User: My target is an ester cyclase from Streptosporangiales: MEKLQATAREFYTAIDSQDWNTVERLVTPDFVAQVSDSSPMELPAWRQQLEMFHQGFPDGHHIIDEYVIGANAVVTRCRFQGTHTGVFHEIAPTGRDVSAGVIHIDHFIDGKIARHLGQLNMLGMLSQLRATPERD

My starting design is a 69-residue minibinder: MTDVERLREAVERVRRAAERGDKPGIQEPSKEAMSLLDRILSGPDPEAKAQARRLALELIEILDEALGP

This is the structural model for those sequences.
């Protein structure tokens, strides 16, 4: 219960700091991630997706607003925030700040994360990058 | 329909798919439930948020049983 929340917090801290050794320690050998409309990804493929986010948003990070703690799973409600200073989804850097809601479910086996499900408001995030500020 | 009612329906669709062993059928309603959870829990209504938290616990229990080791 407290341990699951602490592990989830450490997991997102490691992701945000690109500490892949810690990420590997916190997940099971059969770890699978699935975010939004993606196919299920093993750790190497999921790392590549996270590296794309880090390329676009080198300061990208999760602010965890709330946990819902189950017996063997943790739901985190987050905001992903960062400044668009690298290429992301073929969009050249805009210098814009983004804040996008993302909710995760992390399922645990023996204290390690076995399955990572995420739902990111990608359309909302991309709209923030493509929006032109309008002045009256 | 309220977002809580939509969330409850999505969780029930996950439950029914899980009960019949239909792992592919879990995918769409799970995504809907997670999006609705984010929307409700980010909003202002404390009663809706309380109901959403209970439904989140149901959802993670269902998924743990259906997709567990």
């Amino acid at each position: 219960m407290e341990k699951l929340q602490a592990t989830a917090r450490e997991f997102y801290t490691a992701i945000d700091s690109q500490d892949w050794n810690t990420v590997e320690r916190l997940v099971t050998p059969d770890f699978v991630a699935q975010v939004s409309d993606s196919s299920p990804m093993e750790l190497p493929a999921w790392r590549q997706q996270l590296e794309m986010f880090h390329q676009g948003f080198p300061d990208g990070h999760h602010i965890i607003d709330e946990y819902v703690i189950g017996a063997n799973a943790v739901v985190t409600r987050c905001r992903f925030q960062g400044t668009h200073t690298g290429v992301f989804h073929e969009i050249a850097p805009t210098g814009r700040d983004v804040s996008a809601g993302v909710i995760h479910i992390d399922h645990f086996i023996d204290g390690k994360i076995a399955r990572h499900l995420g739902q990111l408001n990608m359309l909302g995030m991309l709209s923030q990058l493509r929006a032109t500020p309008e002045r009256d | 329909m309220t977002d809580v009612e939509r969330l409850r329906e999505a969780v029930e669709r996950v439950r029914r798919a899980a009960e019949r062993g239909d792992k592919p059928g879990i995918q769409e309603p799970s995504k809907e439930a997670m999006s609705l959870l984010d929307r409700i829990l980010s909003g202002p209504d404390p009663e809706a948020k309380a109901q959403a938290r209970r439904l989140a616990l149901e959802l993670i229990e269902i998924l743990d049983e259906a997709l567990g080791p």

Where does it sit?

Reply: Its second and third helices lie across a face made mostly of strands. Binder M34, L37, L57 and I60 cover a hydrophobic patch that includes target V68, V75, I103, I105 and L117. Around it, binder K31 and R53 form salt bridges with target D37 and E66, respectively. All structures and binding outcomes here are computed, not measured.

User: Call the best design so far the template, and judge each variant against it. If the mutation L63N were made, would binding suffer?

Reply: Yes, predicted binding suffers badly. Binder L63, on helix 3, only grazes target I105, H107 and L117, yet with asparagine the binder has no reliable placement. A polar amide probably fits poorly beside this greasy patch, and may also weaken the helix.

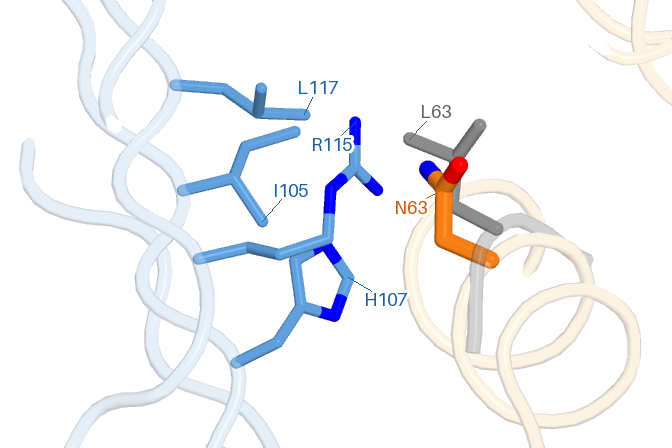
L63N beside target I105, H107, R115 and L117, with the old side chain gray, the new one orange and target residues blue. Here and below, any dashes link polar atoms that lie close in one sampled model; some don't hold up in repeat predictions, and the text doesn't count them.

User: Would swapping the template for the I40V variant improve our hit?

Reply: Yes, it is a predicted improvement, and I40V enters the template. Neither isoleucine nor valine at this helix 2 position keeps a lasting contact with the target, so contacts don't explain the gain. The smaller side chain may adjust how the binder's helices fit together.

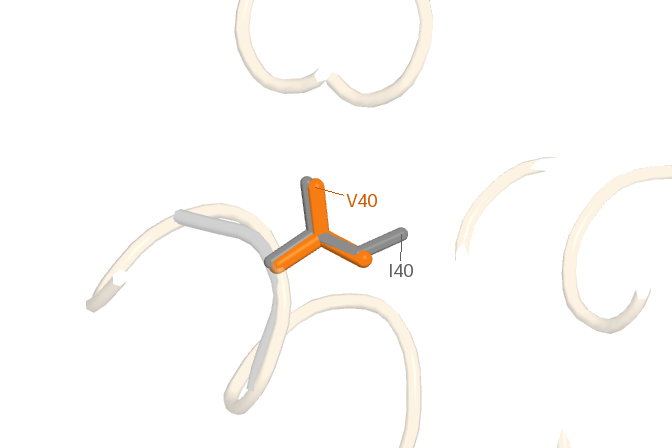
I40V, with no target residue near enough to draw.

User: Does the binder bind the target better with L41Y?

Reply: No, it is predicted to bind far worse. Binder L41, on helix 2, rests against target E66 and R77, presumably along the carbon stretches of those charged side chains. With tyrosine, no convincing complex forms, which suggests the ring is a poor fit there.

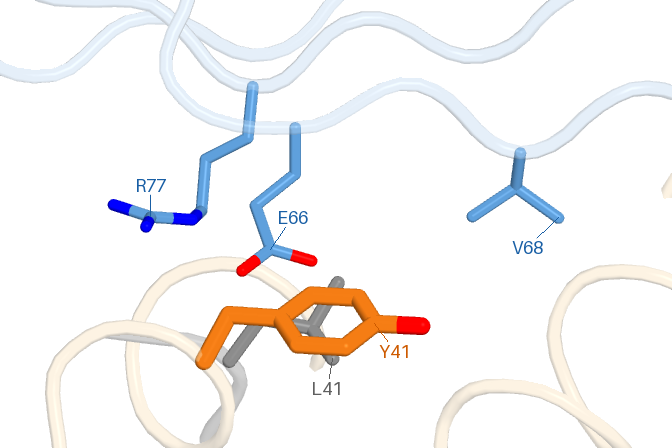
L41Y with target E66, V68 and R77.

User: Consider L41A. Does it raise, lower or preserve binding?

Reply: It lowers predicted binding sharply. Alanine still meets target R77 but loses E66, and a new contact between binder A56 and target V68 doesn't compensate. Since a larger and a smaller residue both lose, the position seems to need something near leucine's size.

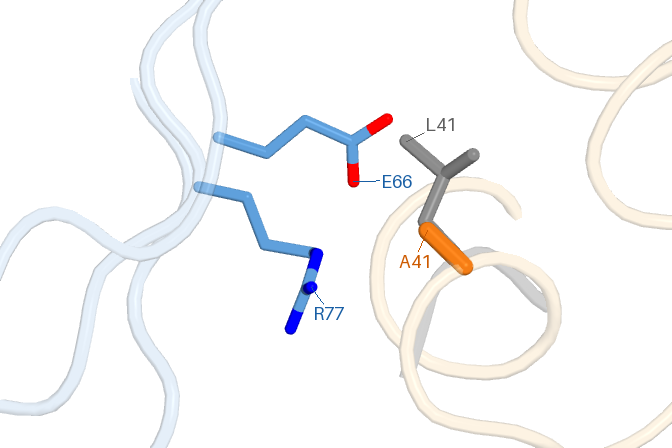
L41A with target E66 and R77.

User: Tell me if M34F compromises binding.

Reply: Yes, modelled binding is severely compromised. Binder M34, on helix 2, nestles against target I103, H104 and I105 on one strand and L117, G118 and Q119 on another. Phenylalanine leaves the binder's placement uncertain. Flexible methionine can probably follow this surface in a way a rigid ring cannot.

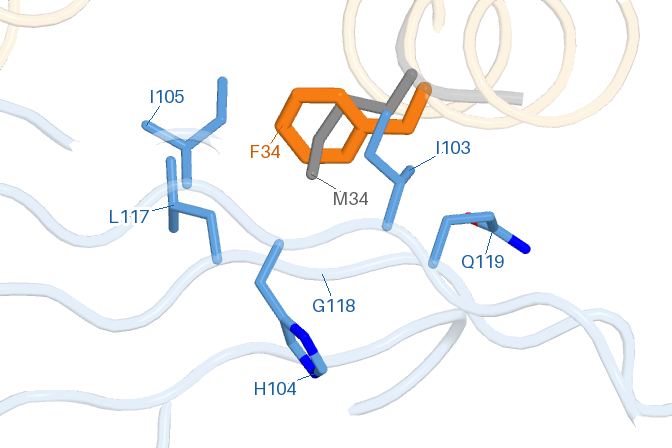
M34F among target I103, H104, I105, L117, G118 and Q119.

User: I'm deciding whether to order the Q27K variant. Does it bind better or worse than the template?

Reply: Worse; expected binding drops. Binder Q27, on helix 2, hydrogen-bonds to target Q34, whereas lysine bonds to the backbone of target S38. That appears to be a poor trade, perhaps because holding a flexible, charged side chain in place costs more than the new bond returns.

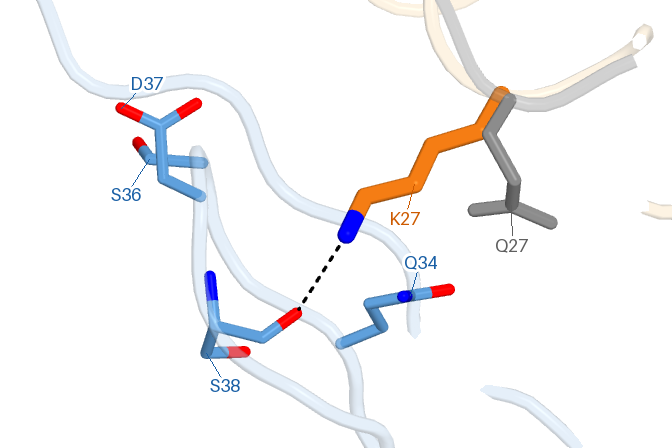
Q27K near target Q34, S36, D37 and S38.

User: If L57M were made, would binding suffer?

Reply: Yes, heavily, according to the prediction. Binder L57, on helix 3, leans on target V68, and the methionine variant finds no dependable binding position. Both side chains are hydrophobic, so leucine's branched shape is probably what matters.

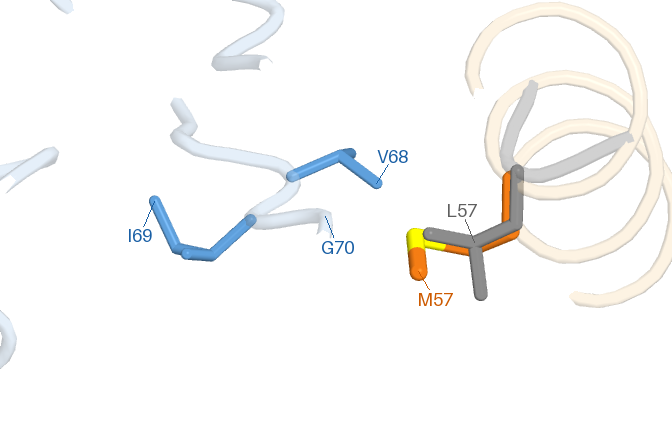
L57M beside target V68, I69 and G70.

User: Would replacing the template with the R54E variant improve our hit?

Reply: Yes, computed binding improves, so the template now carries I40V and R54E. This helix 3 position has no persistent target contact before or after, leaving the cause open. Reversing the charge might ease repulsion among the binder's nearby basic residues or alter longer-range electrostatics.

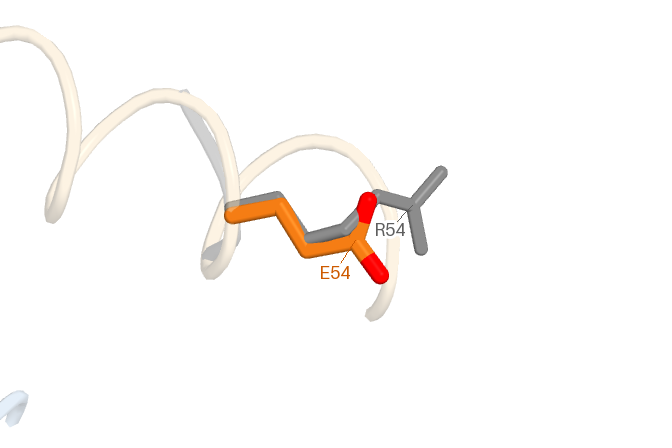
R54E, with no target residue close enough to show.

User: Does the binder do better with S42W?

Reply: No, its predicted binding is much worse. Binder S42, on helix 2, hydrogen-bonds to target R77. Tryptophan removes that hydroxyl and adds a large ring system, and the complex is no longer well defined. The lost bond, crowding or both could be responsible.

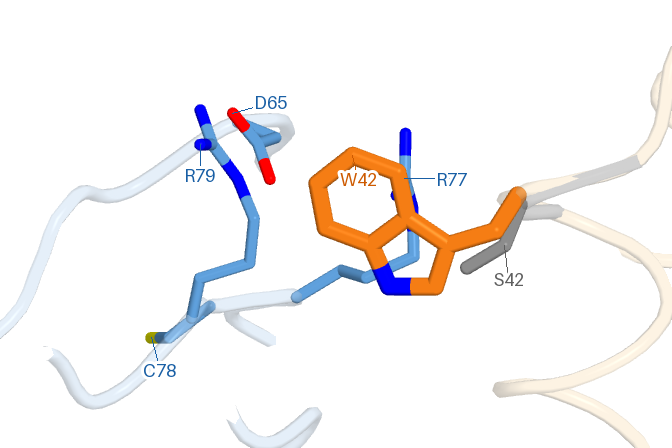
S42W laid onto the earlier design's pose, with target D65, R77, C78 and R79.

User: Consider L41I. Does binding rise, fall or hold?

Reply: It falls steeply in the prediction. Leucine lies against target E66 and R77, while its isomer gives no trustworthy arrangement. Isoleucine branches closer to the backbone, so alongside the tyrosine and alanine results, this suggests binder position 41 needs leucine's shape as well as its size.

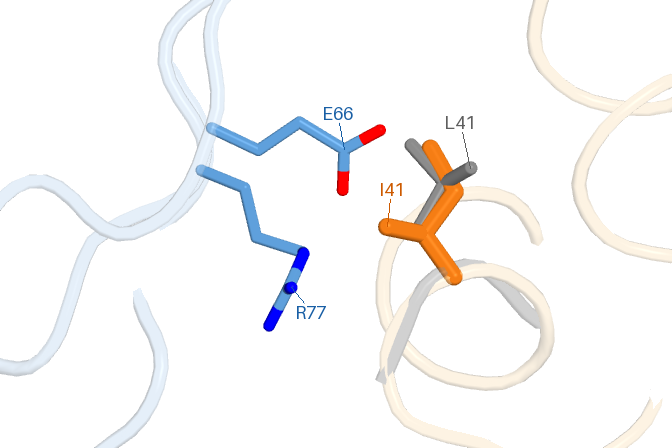
L41I laid onto the earlier design's pose, with target E66 and R77.

User: Tell me whether L57K compromises binding.

Reply: Yes, the predicted loss is large. Lysine still touches target V68, and binder L37 gains packing against target I103, so the contacts alone don't account for it. Placing a charge beside valine is probably costly, and lysine, like methionine, lacks leucine's branch.

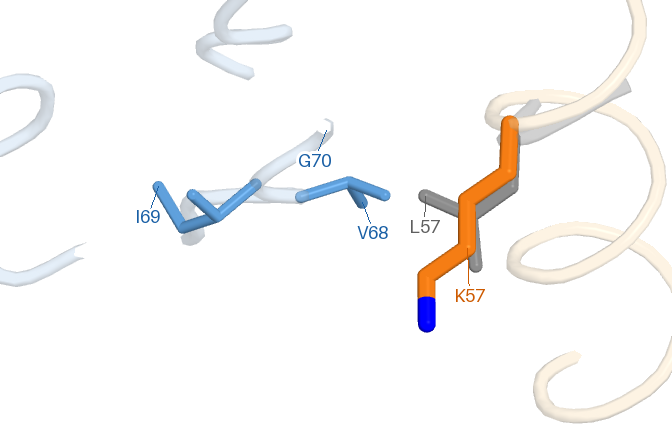
L57K beside target V68, I69 and G70.

User: I'm weighing an order for Q27R. Is it better or worse than the template?

Reply: Neither; expected binding is about the same, and the template keeps Q27. In the current template, that glutamine only brushes target Q34. Arginine lies against Q34 and hydrogen-bonds to the backbone of target S36, but these added contacts bring no clear benefit.

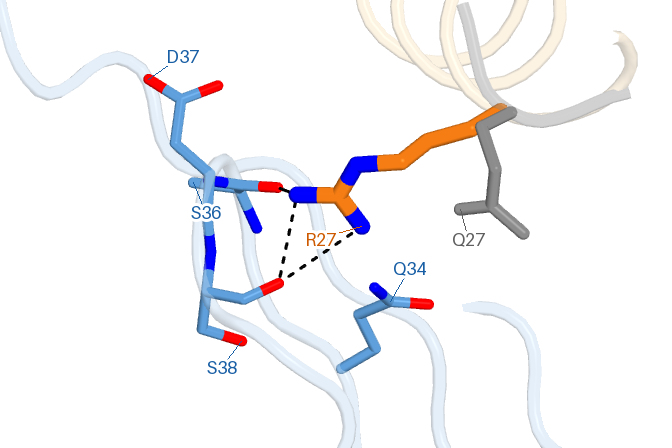
Q27R near target Q34, S36, D37 and S38.

User: If L37G were made, would binding suffer?

Reply: Yes, modelled binding suffers greatly. Binder L37, on helix 2, makes only glancing contact with target I103 in this template, and so does glycine. The contacts therefore explain little. Glycine may loosen the helix or leave a gap in the binder's own packing.

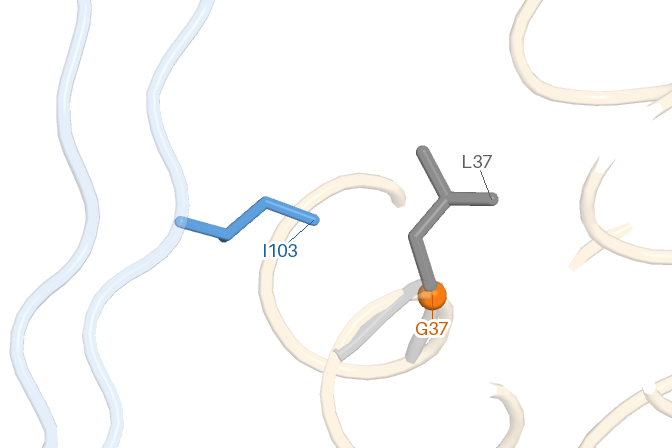
L37G with target I103.

User: Would trading the template for the M34I variant improve our hit?

Reply: No, it is a major predicted setback. Methionine spans the target strands carrying I103 and L117, whereas the isoleucine variant has no settled position on the target. As with phenylalanine, being hydrophobic seems insufficient without methionine's slender, flexible reach.

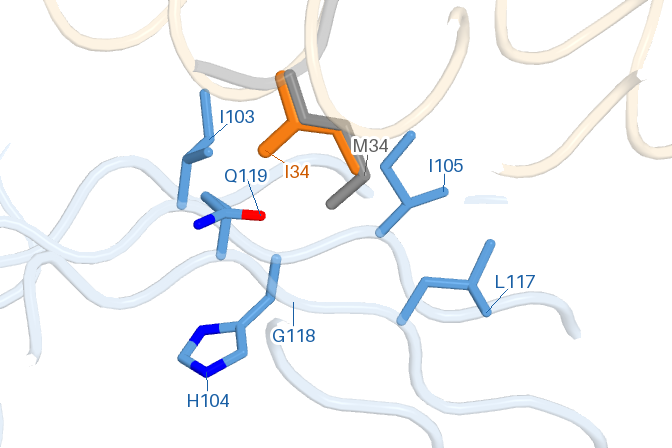
M34I among target I103, H104, I105, L117, G118 and Q119.

User: Is binding better with I60K?

Reply: No, it is computed to be far worse. Binder I60, on helix 3, sits against target A73 and V75, and with lysine no credible complex emerges. The likely cost is burying a charge against nonpolar side chains.

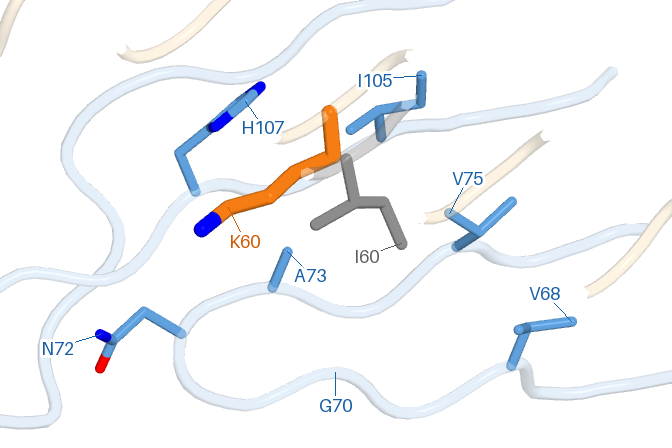
I60K with target V68, G70, N72, A73, V75, I105 and H107.

User: Consider D38Y. Does it raise, lower or preserve binding?

Reply: It raises predicted binding, and D38Y joins I40V and R54E in the template. Binder D38, on helix 2, rests only on target I103. Tyrosine keeps that contact and extends to target R77, G101 and V102, while binder L37 settles against I103. The ring probably covers this stretch of strand better than a short, charged side chain, and aromatic rings often pair well with arginine.

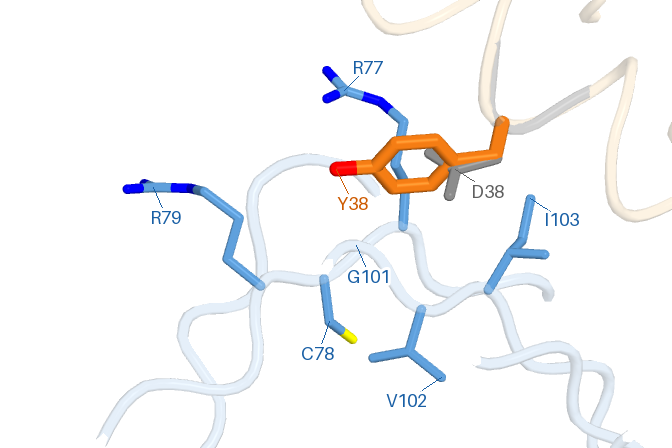
D38Y with target R77, C78, R79, G101, V102 and I103.

User: Tell me if E61R compromises binding.

Reply: No, predicted binding is intact but about the same, so the mutation isn't kept. Binder E61, on helix 3, skims target A71, while arginine holds no steady contact. Binder I60 shifts from target I105 to V75, and binder L37 and L41 lose their packing against target I103 and E66, respectively. These shifts apparently have little net effect.

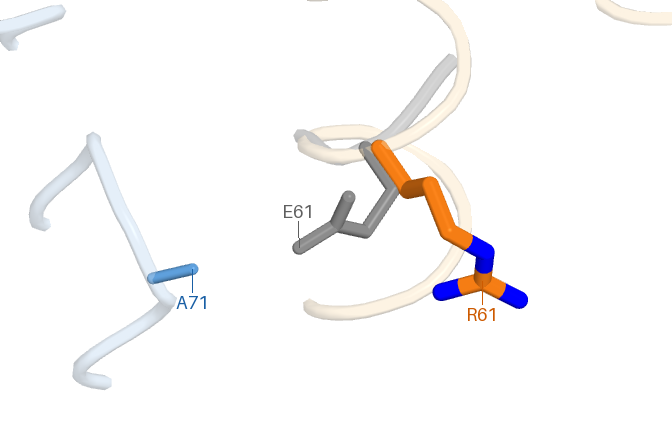
E61R near target A71.

User: Which design is best overall?

Reply: The best carries D38Y, I40V and R54E: MTDVERLREAVERVRRAAERGDKPGIQEPSKEAMSLLYRVLSGPDPEAKAQARELALELIEILDEALGP

It is predicted to bind far better than the starting design, and its interface is modelled with confidence.

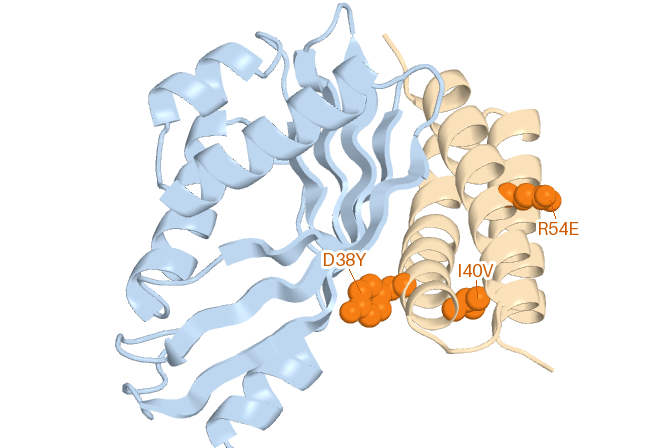
The final complex, with the target pale blue, the binder pale orange and the side chains of D38Y, I40V and R54E as orange spheres.

User: What does this target want from a binder?

Reply: The predictions favor closely fitted hydrophobic side chains across its strands. On binder helix 2, that means methionine at 34 over target I103, I105 and L117, tyrosine at 38 reaching from target I103 to R77, and leucine at 41 against target E66 and R77. On helix 3, it means leucine at 57 on target V68 and isoleucine at 60 by target A73 and I105. Binder L37 and L63 are worth keeping despite their modest contacts.

Around that patch, the predictions favor serine over tryptophan at binder position 42, next to target R77, and glutamine or arginine over lysine at 27. The salt bridges from binder K31 and R53 persist, though no variant tests them. Position 61 accepts either charge, and binder V40 and E54 are favored without steady target contact.

They argue against polar or charged residues at binder positions 57, 60 and 63, and against glycine at 37. Even conservative hydrophobic swaps at 34, 41 and 57 sharply reduce predicted binding, so shape appears to count as well as hydrophobicity.